# Nanobody variants against a Streptomyces carrier domain-containing protein

The target was a carrier domain-containing protein from Streptomyces.

Target sequence: MTVHQEPRSDTERLVAEIWQEVLGIDGVGAHDNFFELGGHSLLATQVANKIDLLTDVQIDLKFFFRNPTVADLARHLLDLLREES

Starting nanobody, numbered sequentially along the chain: QVQLVETGGGLVQAGGSLRLSCAASGRGVSIYNKAWFRQAPGTEREFVALIDVVSLPRYADSVKGRFVISRDNDKNMAYLQMNSLKSEDTAIYYCGAIYGRVRGRKITAELVDYWGQGTQVTVSS

All structures and outcomes here were predicted by computation, and none has been tested experimentally.

## 1. V54→L and R103→Q

The binder's V54, in CDR2, packed against target T11 and L81. Its R103, in CDR3, formed salt bridges with target D56 and E84 and hydrogen-bonded to the D56 backbone. Bearing both swaps, the binder was predicted to bind with about unchanged strength, so the starting design remained the reference. The leucine added target L14 and T55, while the glutamine only rested on T55. Extra packing may have offset the lost salt bridges.

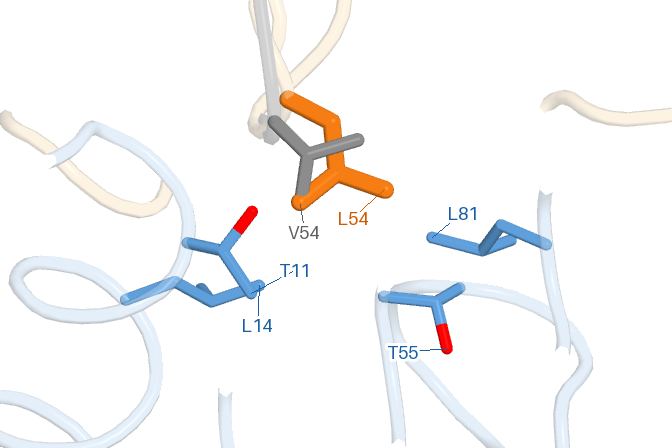
V54→L near target T11, L14, T55 and L81, with the old side chain gray, the new one orange and target residues blue. The close-ups each come from a single predicted structure, whose polar contacts are dashed; some don't hold up in repeat predictions, and the text doesn't count them.

## 2. S55→N

The binder's S55, in CDR2, hydrogen-bonded to target D10. Carrying asparagine there, the binder was expected to bind like the reference, which stayed. Asparagine made the same bond, so the two polar side chains seemed interchangeable.

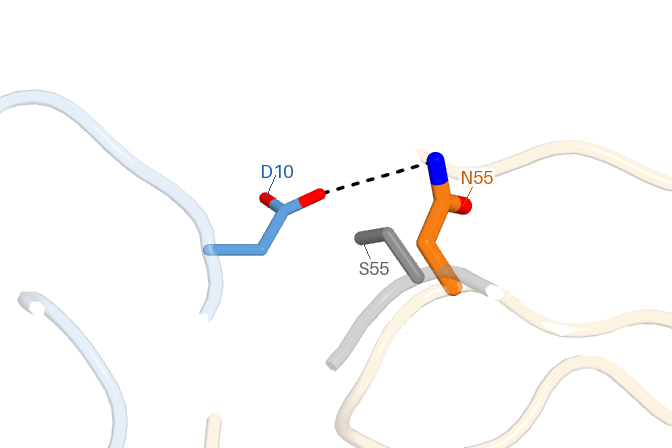
S55→N beside target D10.

## 3. V53→L and Y99→E

The binder's V53, in CDR2, lay against target L14. Its Y99, in CDR3, hydrogen-bonded to target K50 and covered L53 and L54. The predictions marked this pair as a large setback, and it was dropped. The model could not place the binder reliably. Putting a charge against two leucines was a plausible cause, but neither swap was isolated.

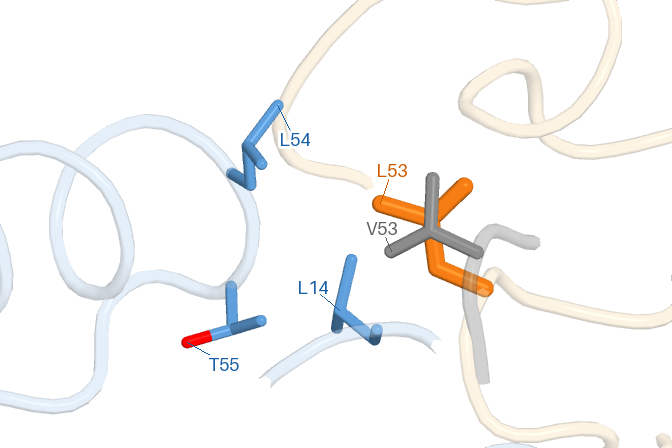
V53→L near target L14, L54 and T55.

## 4. R101→S

The binder's R101, in CDR3, formed salt bridges with target D52 and D56 and a backbone-to-backbone hydrogen bond with target L53. With serine in its place, the binder was predicted to bind better, and this became the reference. Serine gave up both salt bridges but kept the backbone bond and packed on target T55 and D56. The binder's N73 also gained a hydrogen bond to target D10. A close fit by a small residue may have been worth more than charge pairing.

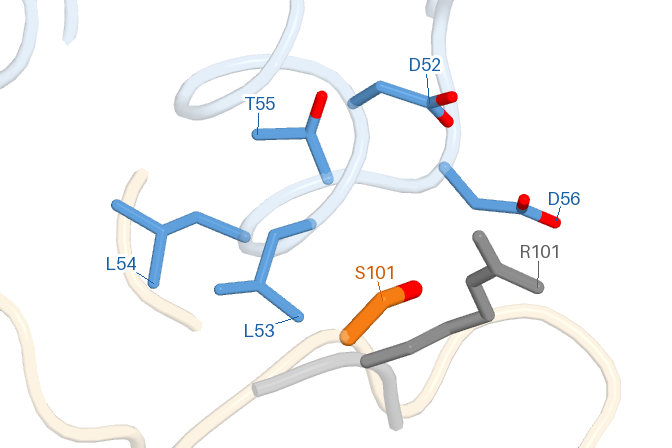
R101→S beside target D52, L53, L54, T55 and D56.

## 5. S30→G

The binder's S30, in CDR1, only grazed target E17. The S30→G variant's predicted affinity stayed about level with the reference, and serine was retained. Glycine grazed E17 too, suggesting that the side chain had contributed little.

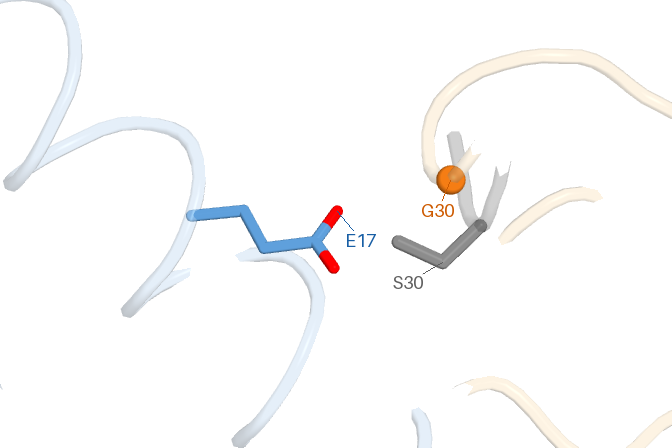
S30→G near target E17.

## 6. S55→G

This swap removed the binder's hydroxyl that bonded to target D10. Bearing S55→G, the binder had essentially unchanged predicted binding strength, and the reference stood. Glycine hardly reached D10, but the binder's framework residue R71 now packed on it. The serine's hydrogen bond appeared dispensable.

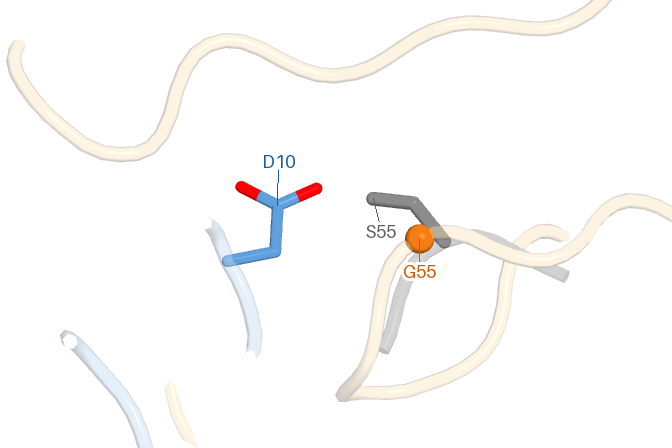
S55→G beside target D10.

## 7. S55→R

The same binder serine, the partner of target D10, was replaced by a long, positive side chain. Carrying S55→R, the binder was expected to bind worse than the reference, and the swap was discarded. Arginine did form a salt bridge with D10, so the contacts did not explain the loss. Since serine, asparagine and glycine were all tolerated, its size may have been the problem.

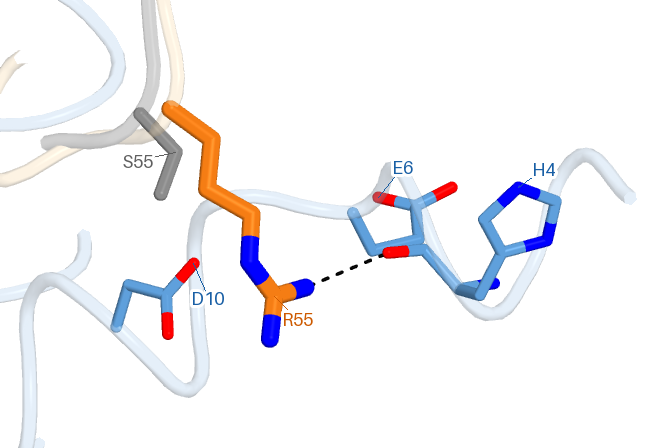
S55→R near target H4, E6 and D10.

## 8. Y99→E and S101→M

The binder's Y99 contacted target K50, L53 and L54, while its S101 held the backbone bond to L53 and touched T55 and D56. By the predictions, this pair was a major setback, and it was not kept. No dependable binding arrangement emerged. Sharing Y99→E with variant 3 cast suspicion on that swap, without clearing the methionine.

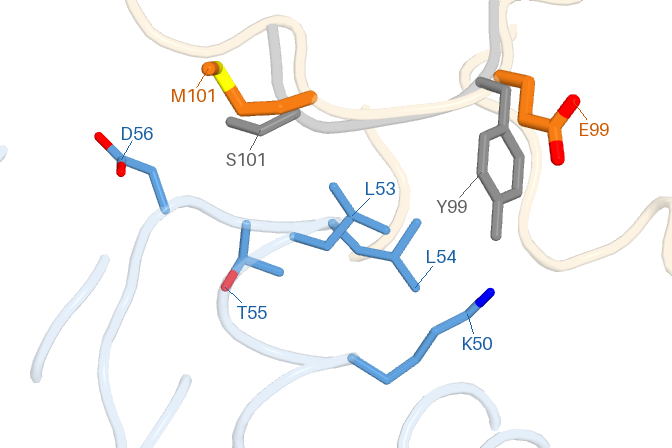
Y99→E and S101→M near target K50, L53, L54, T55 and D56.

## 9. I31→F and S55→G

The binder's I31, in CDR1, packed against target L14, E17 and L54, and its S55 bonded to target D10. With both swaps made, the binder was modelled to bind better, and both entered the reference. Phenylalanine kept the isoleucine's partners and added target I18 and K50, while glycine only brushed D10. The binder's L56 gained contact with target L78, and its N73 lost the bond to D10. Because S55→G alone had been neutral, the gain probably came from the ring covering more of this largely hydrophobic helical surface.

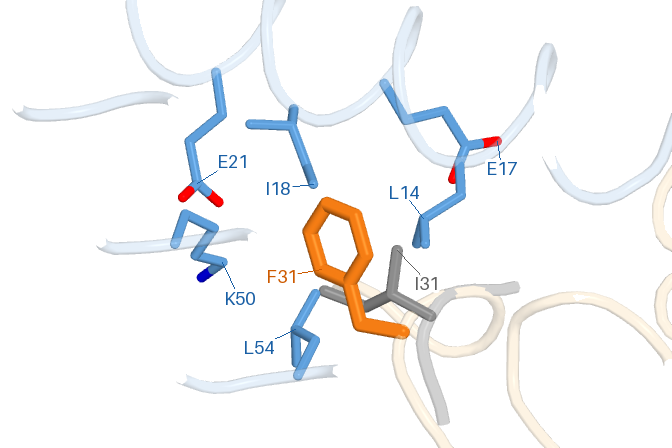
I31→F among target L14, E17, I18, E21, K50 and L54.

## 10. L56→I and G100→A

The binder's L56, in CDR2, touched target L78 and R82, and its G100, in CDR3, skimmed target L53 and L54. This variant's computed affinity stayed roughly level with the reference, so neither swap was adopted. Isoleucine made no lasting contact, while alanine packed on L53. Either both changes mattered little or they cancelled out.

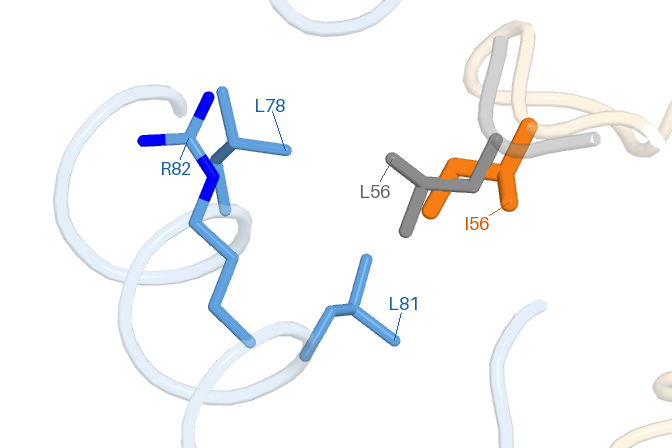
L56→I near target L78, L81 and R82.

## 11. F31→N and Y99→E

The binder's F31 spanned target L14, E17, I18, K50 and L54, and its Y99 contacted target K50, L53 and L54. Bearing both swaps, the binder was predicted to bind far less strongly, and the reference was unchanged. Asparagine touched only L54, glutamate found no stable partner, and the binder's S101 lost its backbone bond. Stripping both rings from the hydrophobic patch probably caused the loss, though their shares could not be separated.

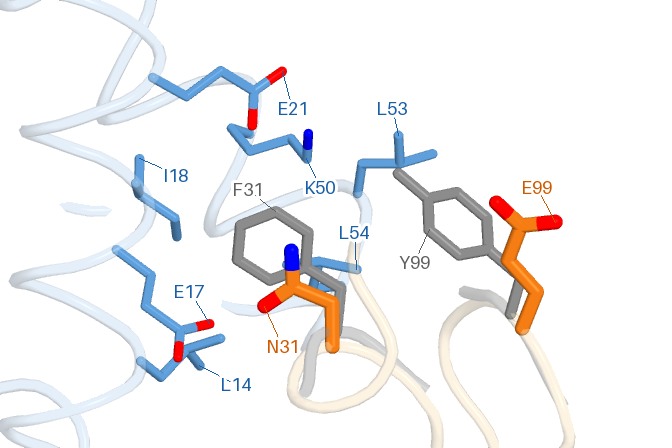
F31→N and Y99→E near target L14, E17, I18, E21, K50, L53 and L54.

## 12. G28→R

The binder's G28, in CDR1, had no consistent contact with the target. Carrying G28→R, the binder was expected to bind better than the reference and replaced it. Arginine formed salt bridges with target E17 and E21, one helical turn apart. The binder's V53 and R71 picked up target L54 and D10, respectively, while its F31 lost target K50 and its L56 lost target L78. Reaching two neighboring acids from a previously idle position probably explained the gain.

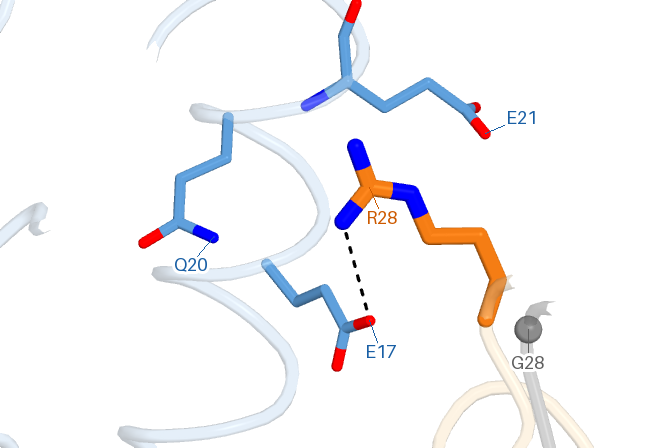
G28→R near target E17, Q20 and E21.

## 13. S101→K

The binder's S101 sat against target T55 and D56, its backbone bonded to target L53. The predictions made S101→K a setback, so serine stayed. Lysine formed a salt bridge with D56 but lost the backbone bond and the T55 contact. As with the original arginine, a long positive side chain seemed to fit less well here despite its charge partner.

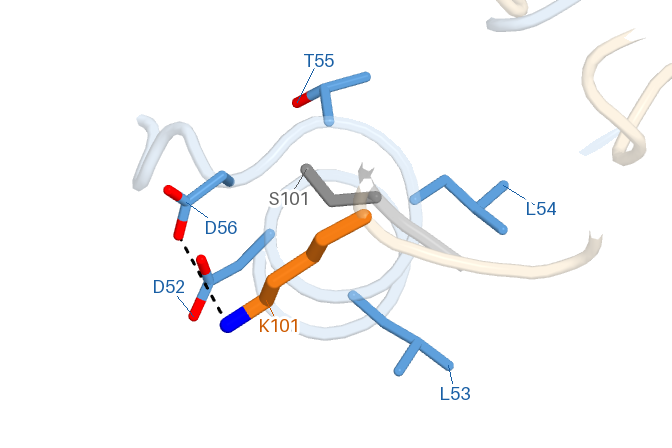
S101→K beside target D52, L53, L54, T55 and D56.

## 14. Y99→W and S101→N

Both binder residues engaged target L53, Y99 by packing and S101 through its backbone, and Y99 also contacted target K50 and L54. With these swaps made, the binder was predicted to bind far worse, and both were dropped. Tryptophan kept only L54. Asparagine touched target T55 and D56 but lacked the backbone bond, and the binder's R28 came close to the like charge of K50. The larger side chains may have displaced CDR3, but neither could be blamed alone.

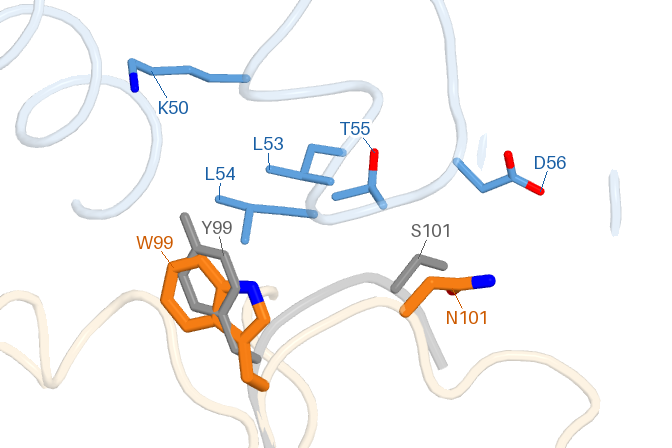
Y99→W and S101→N near target K50, L53, L54, T55 and D56.

## 15. Y99→R

Here the only change was to the binder's Y99, which covered target L53 and L54 and bonded to K50. The variant's predicted affinity sank far below the reference, and tyrosine was retained. Arginine held no persistent contact, and the binder's R28 and F31 stopped packing on target E21. This single swap showed the tyrosine's importance most directly. Its ring probably suited the leucines and its hydroxyl the lysine, a combination that arginine, glutamate and tryptophan all lacked.

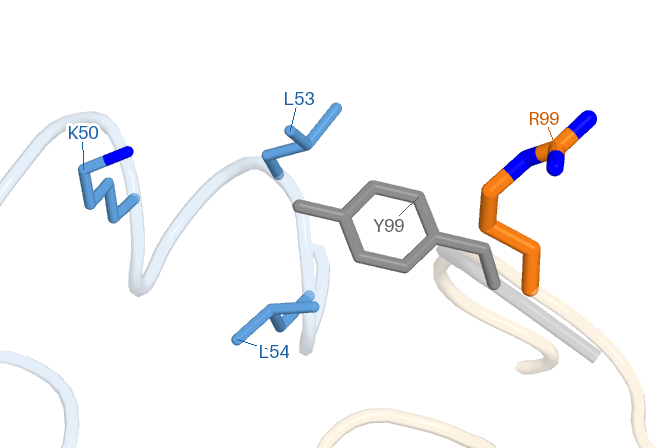
Y99→R near target K50, L53 and L54.

## 16. R28→D and G100→L

The binder's R28 bridged target E17 and E21, and its G100 lightly touched target L53 and L54. Bearing both swaps, the binder was expected to bind much less strongly, and they were not kept. Aspartate lost both salt bridges and put a negative charge near E21, while leucine packed on L53. Charge reversal was a likely contributor, though the leucine's bulk could also have hurt.

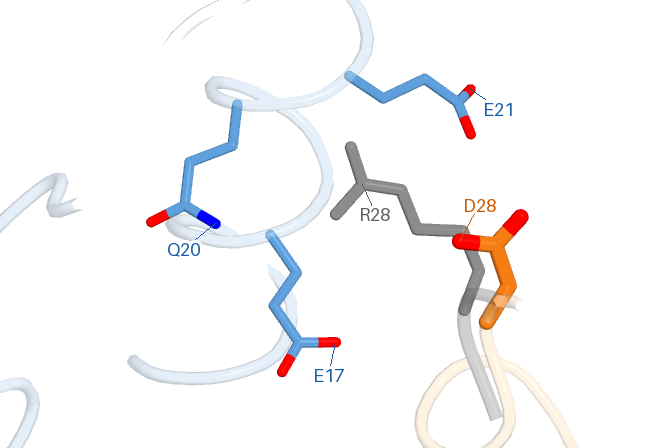
R28→D near target E17, Q20 and E21.

## What the predictions favored

The best design was variant 12, carrying G28→R, I31→F, S55→G and R101→S. Its interface was modelled with confidence, and it was predicted to bind far better than the starting nanobody.

Final sequence: QVQLVETGGGLVQAGGSLRLSCAASGRRVSFYNKAWFRQAPGTEREFVALIDVVGLPRYADSVKGRFVISRDNDKNMAYLQMNSLKSEDTAIYYCGAIYGSVRGRKITAELVDYWGQGTQVTVSS

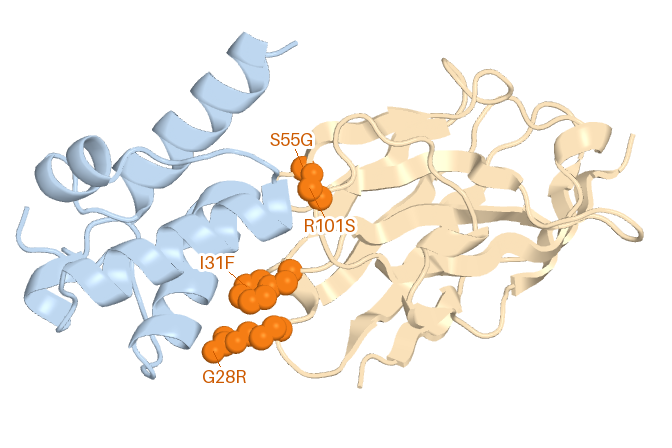
The final complex, with the target pale blue, the binder pale orange and side chains that differ from the start as orange spheres.

The predictions favored covering the target's hydrophobic patch of L14, I18, L53 and L54 with phenylalanine at binder position 31 and tyrosine at 99, whose hydroxyl also reached target K50. The binder's V53 and V54 extended this packing, the latter to target T11, L78 and L81. At the edges, they favored arginine at binder position 28, facing target E17 and E21, and a small serine at 101, with its backbone bonded to target L53. The binder's D74 and R103 kept salt bridges with target R13 and E84, respectively, though neither was tested alone. Binder positions 30 and 55 tolerated glycine.

The predictions argued against replacing the binder's Y99 and, less conclusively, against an acid at 28 or a small polar residue at 31. They also disfavored long positive side chains at binder positions 55 and 101, where designs fared worse even though the salt bridges formed.